The target was an HTH hxlR-type domain-containing protein from Actinomycetes: MAAIALTDLPGRPCPIAAALEVVGERWALLVVREITLGATRFTDIVRGTGAPRDRIAARLKTLEAEGIVMRVPRTPHRDEYALTDAGRALRPVLAALLAWGAQHAVASDEAVPPHDHDRTTEESR

The starting antibody Fv, numbered sequentially along each of its VH and VL chains, was: VH: QVQLVQSGAEVKKPGSSVKVSCKASGYTFSNSAISWVRQAPGQGLEWMGRIIPILGTTNYAQKFQGRVTITADKSTSTAYMELSSLRSEDTAVYYCARPIEPFSFPGGMDYWGQGTTVTVSS VL: QSVLTQPPSASGTPGQRVTISCSGSSSLGPDNFVNWYQQLPGTAPKLLIYDNNKRPRGVPDRFSGSKSGTSASLAISGLQSEDEADYYCAAVNQSSASLVFGGGIKLTVL

Structure prediction before any mutation:
């Protein structure tokens, strides 16, 4: 994982701000969510996030460069995405966002819609 | 206090189905995965699959694909595993388990139900 | 075909250090994560190690885990009679989002 000098951050020097330089852009944490859910291919991640393909490609490139995501060769022709140790360390962050979102961001009487990006329904992966 | 309490033992005939329940308490049920693991007498552990209740997503081991259905009822904090077309080799203890970290799929399971013995005999 | 191989048995005497191995060629890669479980007769498995080398709260520090390449090890130092149990490794298969258990190893404390 690349280190950010606190003096290079705008405003208050803070590890939260450093973390957001890595995962604070739109879609970044949702890419991590999809890989955690078992999405191993680019097209699966695009489908699961609902984001434009070019945005997901840019996020994966950044997350790779920052040491959050890595490629694992499965065949000579295809790599699959996986989380590094640093990427897996974001799972408690995702859990906190899930809990907060369920309580404060989703209407109280609505269920989270079923996700058609299920690895067992594929393989649209 | 995290607890996973399973339904009681069952005796089934070949070709029938069994549905085992796993009632959770002591944590926010919908935010964590529930896995199902079985163990035949004198045999090792075998992962069957898991559900993430808030997302409704499932993943099944290839061996059980087509015979197993894992569901969750968020209103009762209960997960279910249904195994169909039972055979004598499905005789086992069936466990539900929750990962040590809520957003871990699959991961290390540190909270286990007490197990449900399912016996398949004619 | 994903397979985790464990020796069928091991033994040791109280106070000894014992190392239990787990290996696989198709389910243990550099991005795989290994868990270890202890199982006493008639009980559910107990998590000893997760994410290769992390201990849950309440697991004594005489249990340690490591992973190198496609192999993983559980070390038990200061062996005690209560450590007599079956031990299972488990690994995540990233491409199938599934978990595979090793065949288990019976540890006897002499």
């Amino acid at each position: 994982m690349a280190a950010i000098a606190l003096t290079d951050l705008p405003g208050r020097p803070c590890p939260i701000a450093a973390a957001l330089e890595v995962v604070g852009e739109r879609w970044a944490l949702l890419v991590v969510r999809e890989i955690t859910l078992g999405a191993t291919r680019f097209t699966d991640i695009v489908r699961g996030t609902g984001a434009p393909r070019d945005r997901i490609a840019a996020r994966l490139k950044t997350l790779e460069a920052e040491g959050i995501v890595m490629r694992v060769p499965r065949t000579p022709h295809r790599d699959e995405y996986a989380l590094t140790d640093a990427g897996r360390a974001l799972r408690p962050v995702l859990a906190a966002l899930l809990a907060w979102g369920a309580q404060h961001a989703v209407a109280s009487d609505e269920a989270v819609p079923p996700h058609d990006h299920d690895r067992t329904t594929e393989e649209s992966r | 206090q995290v607890q996973l309490v399973q339904s009681g033992a069952e005796v089934k005939k070949p070709g029938s189905s069994v549905k085992v329940s796993c009632k959770a308490s002591g944590y926010t049920f919908s935010n964590s995965a529930i896995s199902w693991v079985r163990q035949a007498p004198g045999q090792g552990l075998e992962w069957m699959g898991r559900i993430i209740p808030i997302l409704g997503t499932t993943n099944y081991a290839q061996k059980f694909q087509g015979r197993v259905t894992i569901t969750a009822d968020k209103s009762t904090s209960t997960a279910y595993m249904e195994l169909s077309s039972l055979r004598s080799e499905d005789t086992a203890v069936y466990y539900c388990a929750r990962p040590i970290e809520p957003f871990s799929f699959p991961g290390g399971m540190d909270y286990w139900g007490q197990g449900t013995t399912v016996t398949v005999s004619s | 075909q994903s397979v985790l191989t464990q020796p069928p048995s091991a033994s040791g005497t109280p106070g000894q250090r014992v190392t239990i191995s787990c290996s696989g060629s198709s389910s243990l890669g550099p991005d795989n994560f290994v868990n270890w479980y202890q199982q006493l007769p008639g009980t559910a498995p107990k998590l000893l190690i997760y994410d290769n080398n992390k201990r849950p709260r309440g697991v004594p520090d005489r249990f340690s885990g490591s992973k190198s390449g496609t192999s993983a090890s559980l070390a038990i130092s200061g062996l005690q009679s209560e450590d007599e149990a079956d031990y299972y490794c488990a690994a995540v298969n990233q491409s199938s989002a599934s978990l595979v258990f090793g065949g288990g190893i019976k540890l006897t404390v002499l």

All structures and binding effects were computed, not measured.

For the VH T57I variant of round 1, the predicted affinity held steady. In CDR-H2, threonine had only grazed target L37, whereas isoleucine packed against it. The added nonpolar contact brought no clear benefit, and the starting design remained the template for further substitutions.

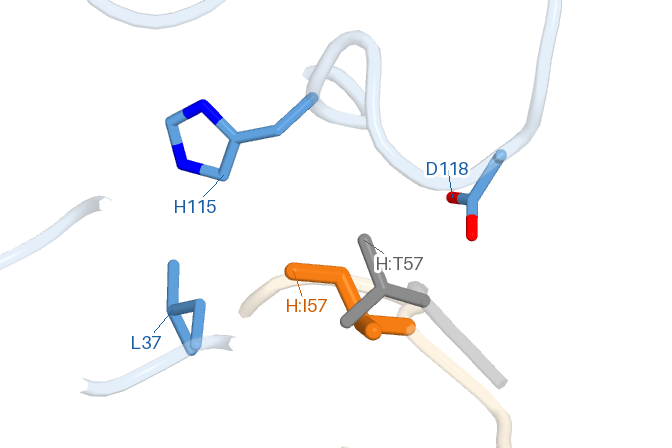
VH T57I beside target L37, H115 and D118, with the old side chain gray, the new one orange and target residues blue. Dashes in these pictures mark polar contacts in a single prediction; the description keeps to bonds found in a majority of the models.

Round 2 concerned VH N59Q/S104T with VL S96R, and predicted binding held. In CDR-H3, VH T104 kept serine's hydrogen bond to target R91 and added packing. However, the pose shifted, VH Q59 lost touch with target T120, and VL R96 put a positive charge near target R74. Gains and losses may have cancelled, and the template was kept.

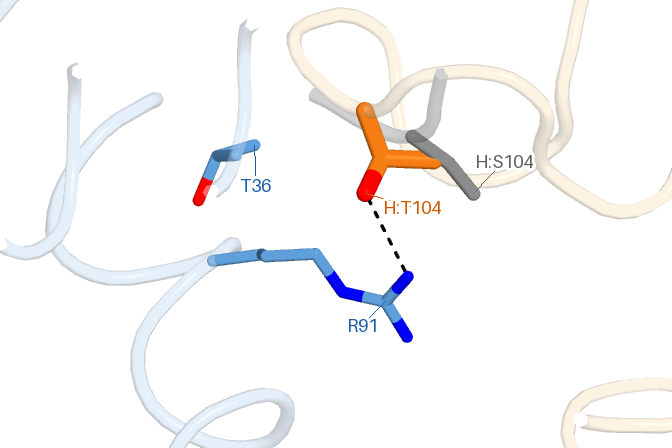
VH S104T beside target T36 and R91.

With VH I54W/L55Q in round 3, the binder was predicted to hold the target far less firmly. These CDR-H2 positions had rested against target L98 and L37, respectively. The variant could not be placed reliably, but a bulky ring and a polar amide may have been poor partners for those leucines.

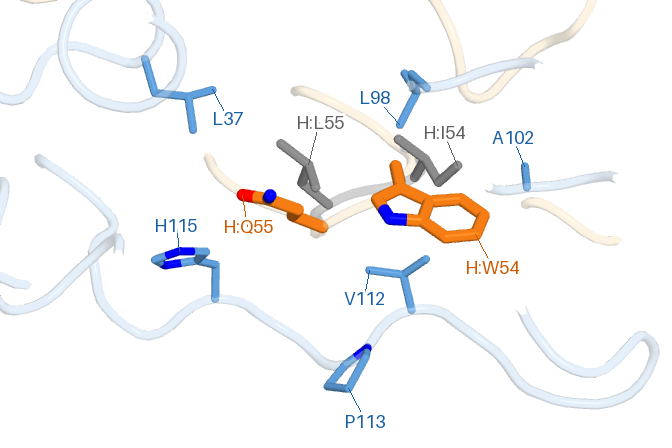
VH I54W/L55Q laid onto the template's pose, near target L37, L98 and A102.

In round 4, the engagement of the variant combining VH T58P with VL Q94W/S95K was predicted to fade sharply. VH T58 had brushed target T120, and both CDR-L3 residues had lightly touched the region of target T40 and R74. No dependable pose emerged. Proline may have distorted CDR-H2, but no substitution could be singled out.

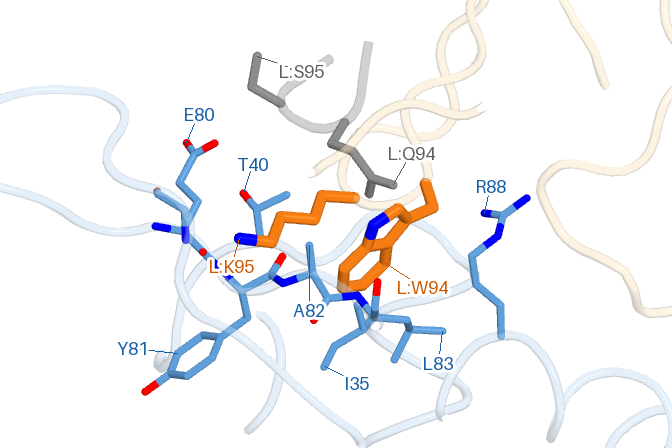
VL Q94W/S95K laid onto the template's pose, near target T40, E80 and A82.

Introducing VH I52D in round 5 gave a decline in predicted binding. This CDR-H2 isoleucine had made only glancing contact with target L37. The variant's placement was uncertain, although shielding a carboxylate from water beside a leucine would plausibly be costly.

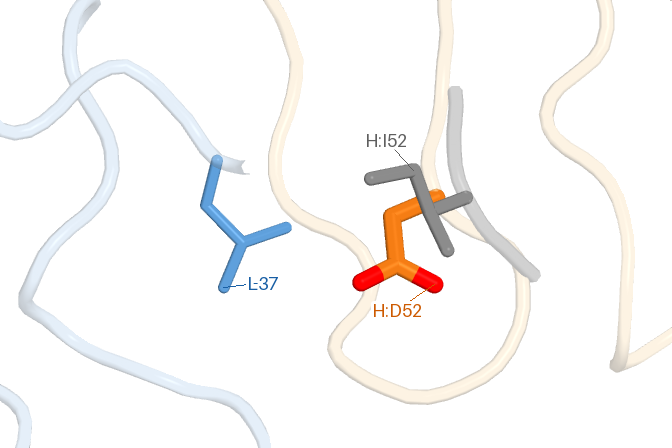
VH I52D laid onto the template's pose, beside target L37.

For the variant of round 6, VH F105Y with VL A97Y, the predicted affinity declined. VH F105 in CDR-H3 had lain against target T36 and L37, while VL A97 in CDR-L3 just reached target G38. Either the added hydroxyl or the larger CDR-L3 side chain could have interfered, but there was no trustworthy pose to distinguish them.

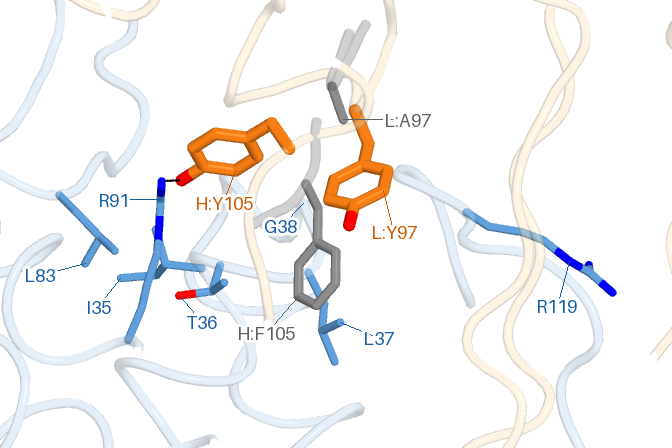
VH F105Y and VL A97Y near target T36, L37 and G38.

Round 7 concerned VH I54V/N59W with VL A97W, and predicted binding worsened. The substitutions shortened the side chain touching target L98 and put large rings at positions that had faced target T120 and G38. The complex was modelled too uncertainly to separate lost packing from crowding.

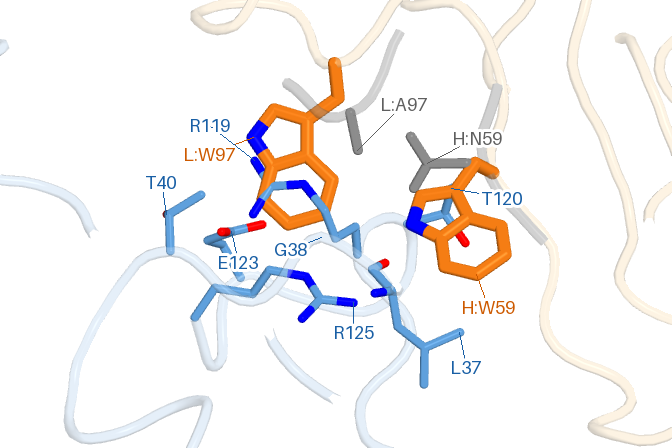
VH N59W and VL A97W laid onto the template's pose, near target G38, T40 and T120.

With VH I54Q/T58N in round 8, the binder was expected to hold the target less firmly. A polar amide replaced the isoleucine against target L98, and no reliable pose was found. The three replacements of VH I54 had all accompanied losses, suggesting that isoleucine suited this site, though none was tested alone.

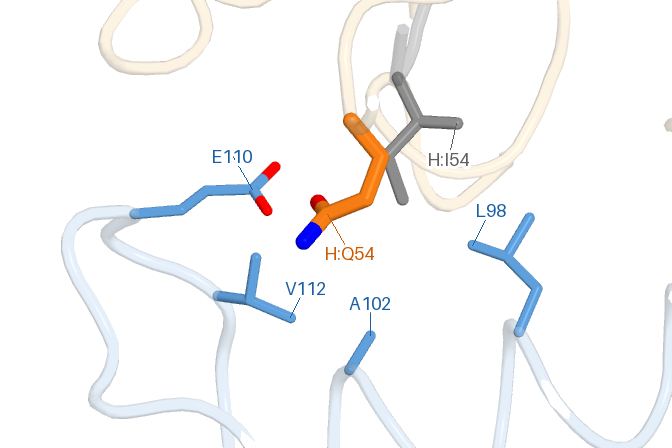
VH I54Q near target L98, A102 and V112.

In round 9, the modelled engagement of the variant combining VH N59Y with VL S96Y/A97L remained steady. In a shifted pose, VL L97 made fuller contact with target G38 than alanine had, but neither tyrosine found a lasting partner. As in round 2, the contact with target T120 seemed dispensable. The starting design was still the template.

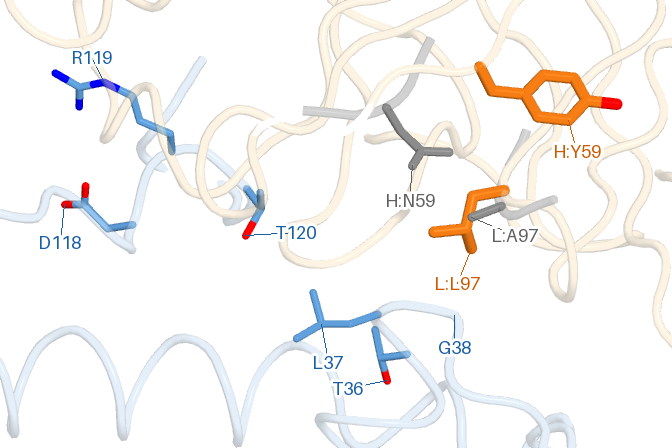
VH N59Y and VL A97L near target L37, G38 and T120.

Introducing VH T57I with VL F33E in round 10 gave an improvement in predicted binding. In CDR-L1, phenylalanine had leaned on target R88; glutamate kept that packing and formed salt bridges with target R88 and R91. The pose moved, VH I57 again met target L37, and VH F105 lost its packing against target T36. Because VH T57I alone had been neutral, the gain probably came from matching an acid to the two arginines. Both substitutions entered the template.

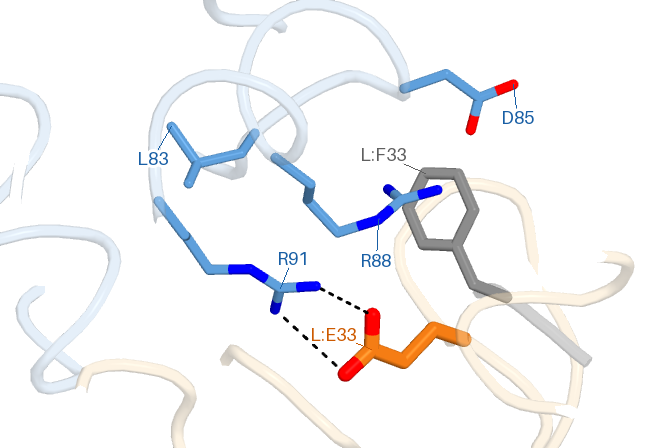
VL F33E beside target R88 and R91.

For the variant of round 11, VH I100T with VL E33W/D51A, the predicted affinity declined steeply. VH I100 had made no consistent target contact, but VL E33 and the CDR-L2 residue VL D51 had each bridged target R88 and R91. Removing both acids was the likeliest cause, although the variant had no reliable pose to confirm it.

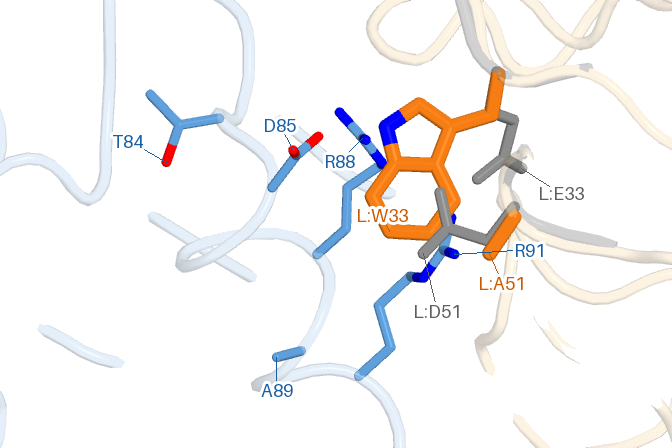
VL E33W/D51A laid onto the template's pose, near target R88 and R91.

Round 12 concerned VH F103Y with VL D31G/A97K, and predicted binding improved. Where alanine had skimmed target L37 and G38, the long, positive VL K97 hydrogen-bonded to target T40 and formed a salt bridge with target E80. VH Y103 kept phenylalanine's contacts with target R33, T36, L37 and L98, but not L94 and A95. VL D31G gave up packing against target V72 and a salt bridge to target R74, leaving only faint contacts.

As the pose shifted, VH R50 and the backbone of VH F105 gained hydrogen bonds to the target backbone at L37 and T36, respectively, while VL E33 lost its bridge to target R88. The new polar contacts may have outweighed the losses, but no substitution was isolated, and all three joined the template.

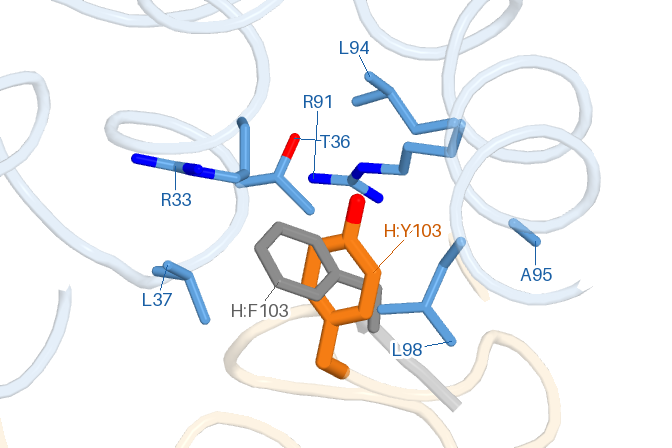
VH F103Y among target R33, T36, L37, L94, A95 and L98.

With VL Q94W in round 13, the binder was predicted to hold the target more firmly. Glutamine had packed only against target R74, whereas the broad indole also covered target G38 and T40, plausibly explaining the gain. The pose adjusted, and VL K97 gained a hydrogen bond to the backbone of target G38 while switching its salt bridge from target E80 to D44. This variant became the template. The loss in round 4, which included the same substitution, therefore probably reflected its companions or the earlier background.

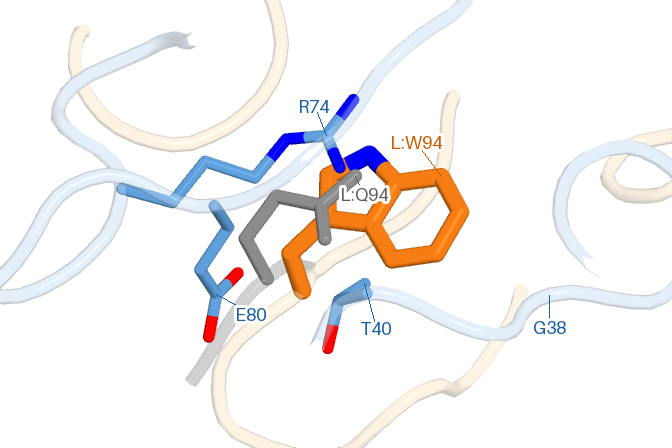
VL Q94W beside target G38, T40, R74 and E80.

In round 14, the VH R50I variant's engagement with the target was predicted to fade. Isoleucine could not replace the hydrogen bond from this CDR-H2 arginine to the backbone of target L37. VL K97 also lost its bridge to target D44 and its packing against T40, and VL E33 drew away from target R88. New contact between VH F105 and target L37 did not compensate, suggesting that the arginine helped seat both chains.

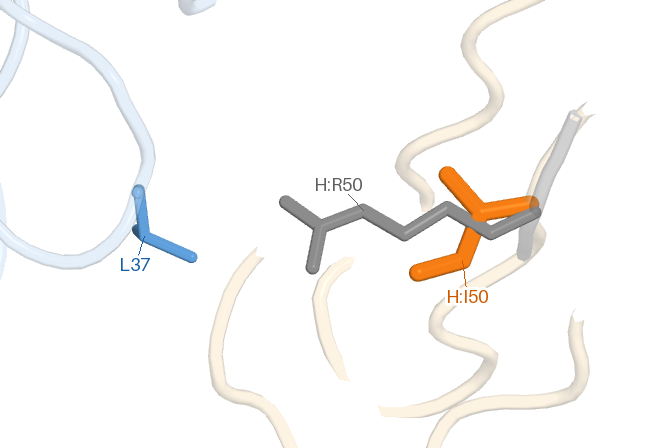
VH R50I beside target L37.

Introducing VH R50Y with VL N32E/D51Y in round 15 gave a large decline in predicted binding. The original residues had supplied, respectively, hydrogen bonds to target L37 and R74 and a salt bridge to target R88. Disturbing these polar anchors together probably accounted for the loss, but the variant could not be positioned with confidence.

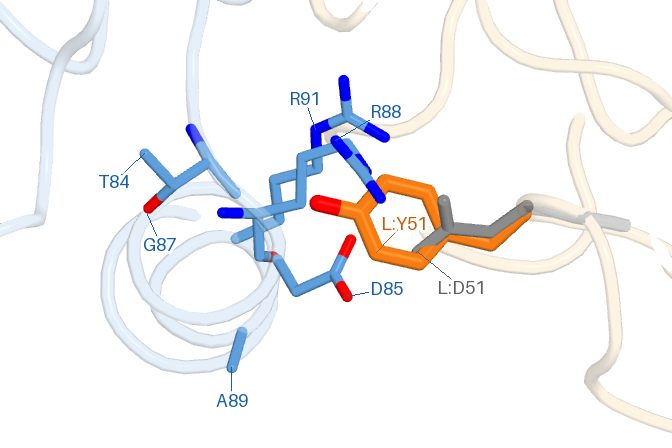
VL D51Y laid onto the template's pose, near target D85, R88 and R91.

For the VL W94I variant of round 16, the predicted affinity declined. Isoleucine still touched target G38 and T40 but no longer reached R74, which also lost its hydrogen bond from VL N32. Elsewhere, VH Y103 traded target R33 for L94, and VL D51 lost packing against target R88. Like glutamine, isoleucine seemed too small to span the surface that tryptophan covered.

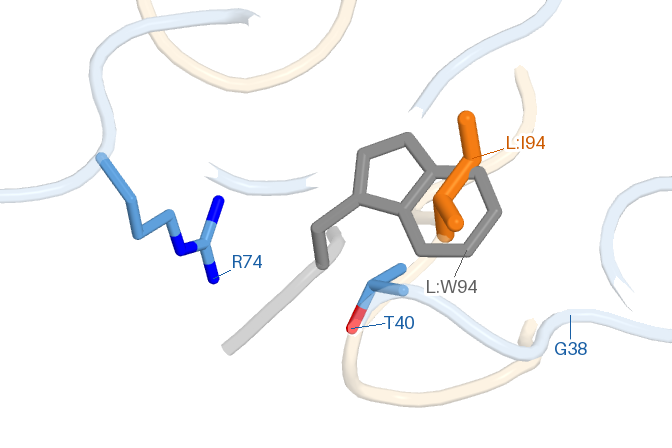
VL W94I beside target G38, T40 and R74.

Round 17 concerned VL E33F/K97A, and predicted binding worsened greatly. Restoring these starting residues removed the salt bridges to target R91 and D44 and the hydrogen bond to target G38, and left no dependable pose. The charged residues appeared important, although their separate shares were unresolved.

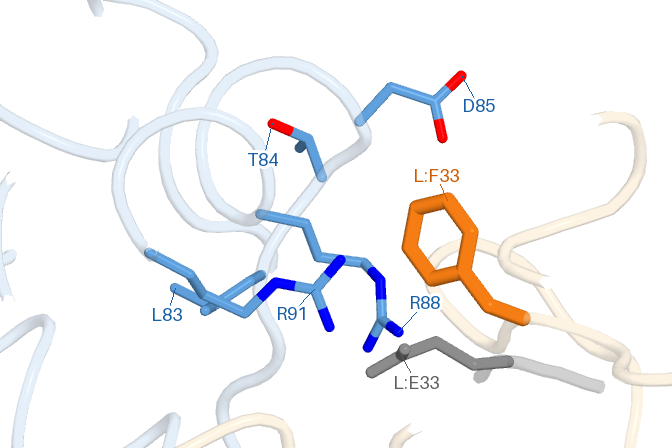
VL E33F near target R88 and R91.

The best design of the series was the template from round 13, carrying VH T57I/F103Y and VL D31G/F33E/Q94W/A97K. Its predicted binding was far better than that of the start, and its interface was modelled with moderate confidence. Its sequence was: VH: QVQLVQSGAEVKKPGSSVKVSCKASGYTFSNSAISWVRQAPGQGLEWMGRIIPILGITNYAQKFQGRVTITADKSTSTAYMELSSLRSEDTAVYYCARPIEPYSFPGGMDYWGQGTTVTVSS VL: QSVLTQPPSASGTPGQRVTISCSGSSSLGPGNEVNWYQQLPGTAPKLLIYDNNKRPRGVPDRFSGSKSGTSASLAISGLQSEDEADYYCAAVNWSSKSLVFGGGIKLTVL

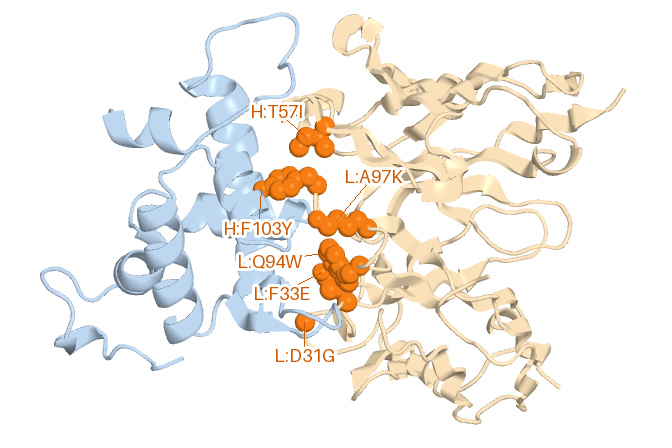
The whole final complex, with the target pale blue, the binder pale orange and the side chains that differ from the start as orange spheres.

Against this target, the predictions favored nonpolar VH side chains around target L37 and L98: aliphatic residues at VH 54 and 55, and an aromatic ring at VH 103. VH R50 and the backbone of VH F105 anchored that patch by hydrogen bonds to the target backbone. Acids at VL 33, VL 51 and VH 101 matched target R88 and R91. In CDR-L3, the favored design had tryptophan at VL 94 spanning target G38, T40 and R74, and lysine at VL 97 reaching target D44, while VH 57 and VL 96 seemed more tolerant.

The predictions disfavored aspartate at VH 52, loss of the arginine at VH 50 and a smaller side chain at VL 94. On the less direct evidence of combined substitutions, they also argued against replacing the aliphatic pair at VH 54 and 55 or stripping the charges from VL 33, 51 and 97.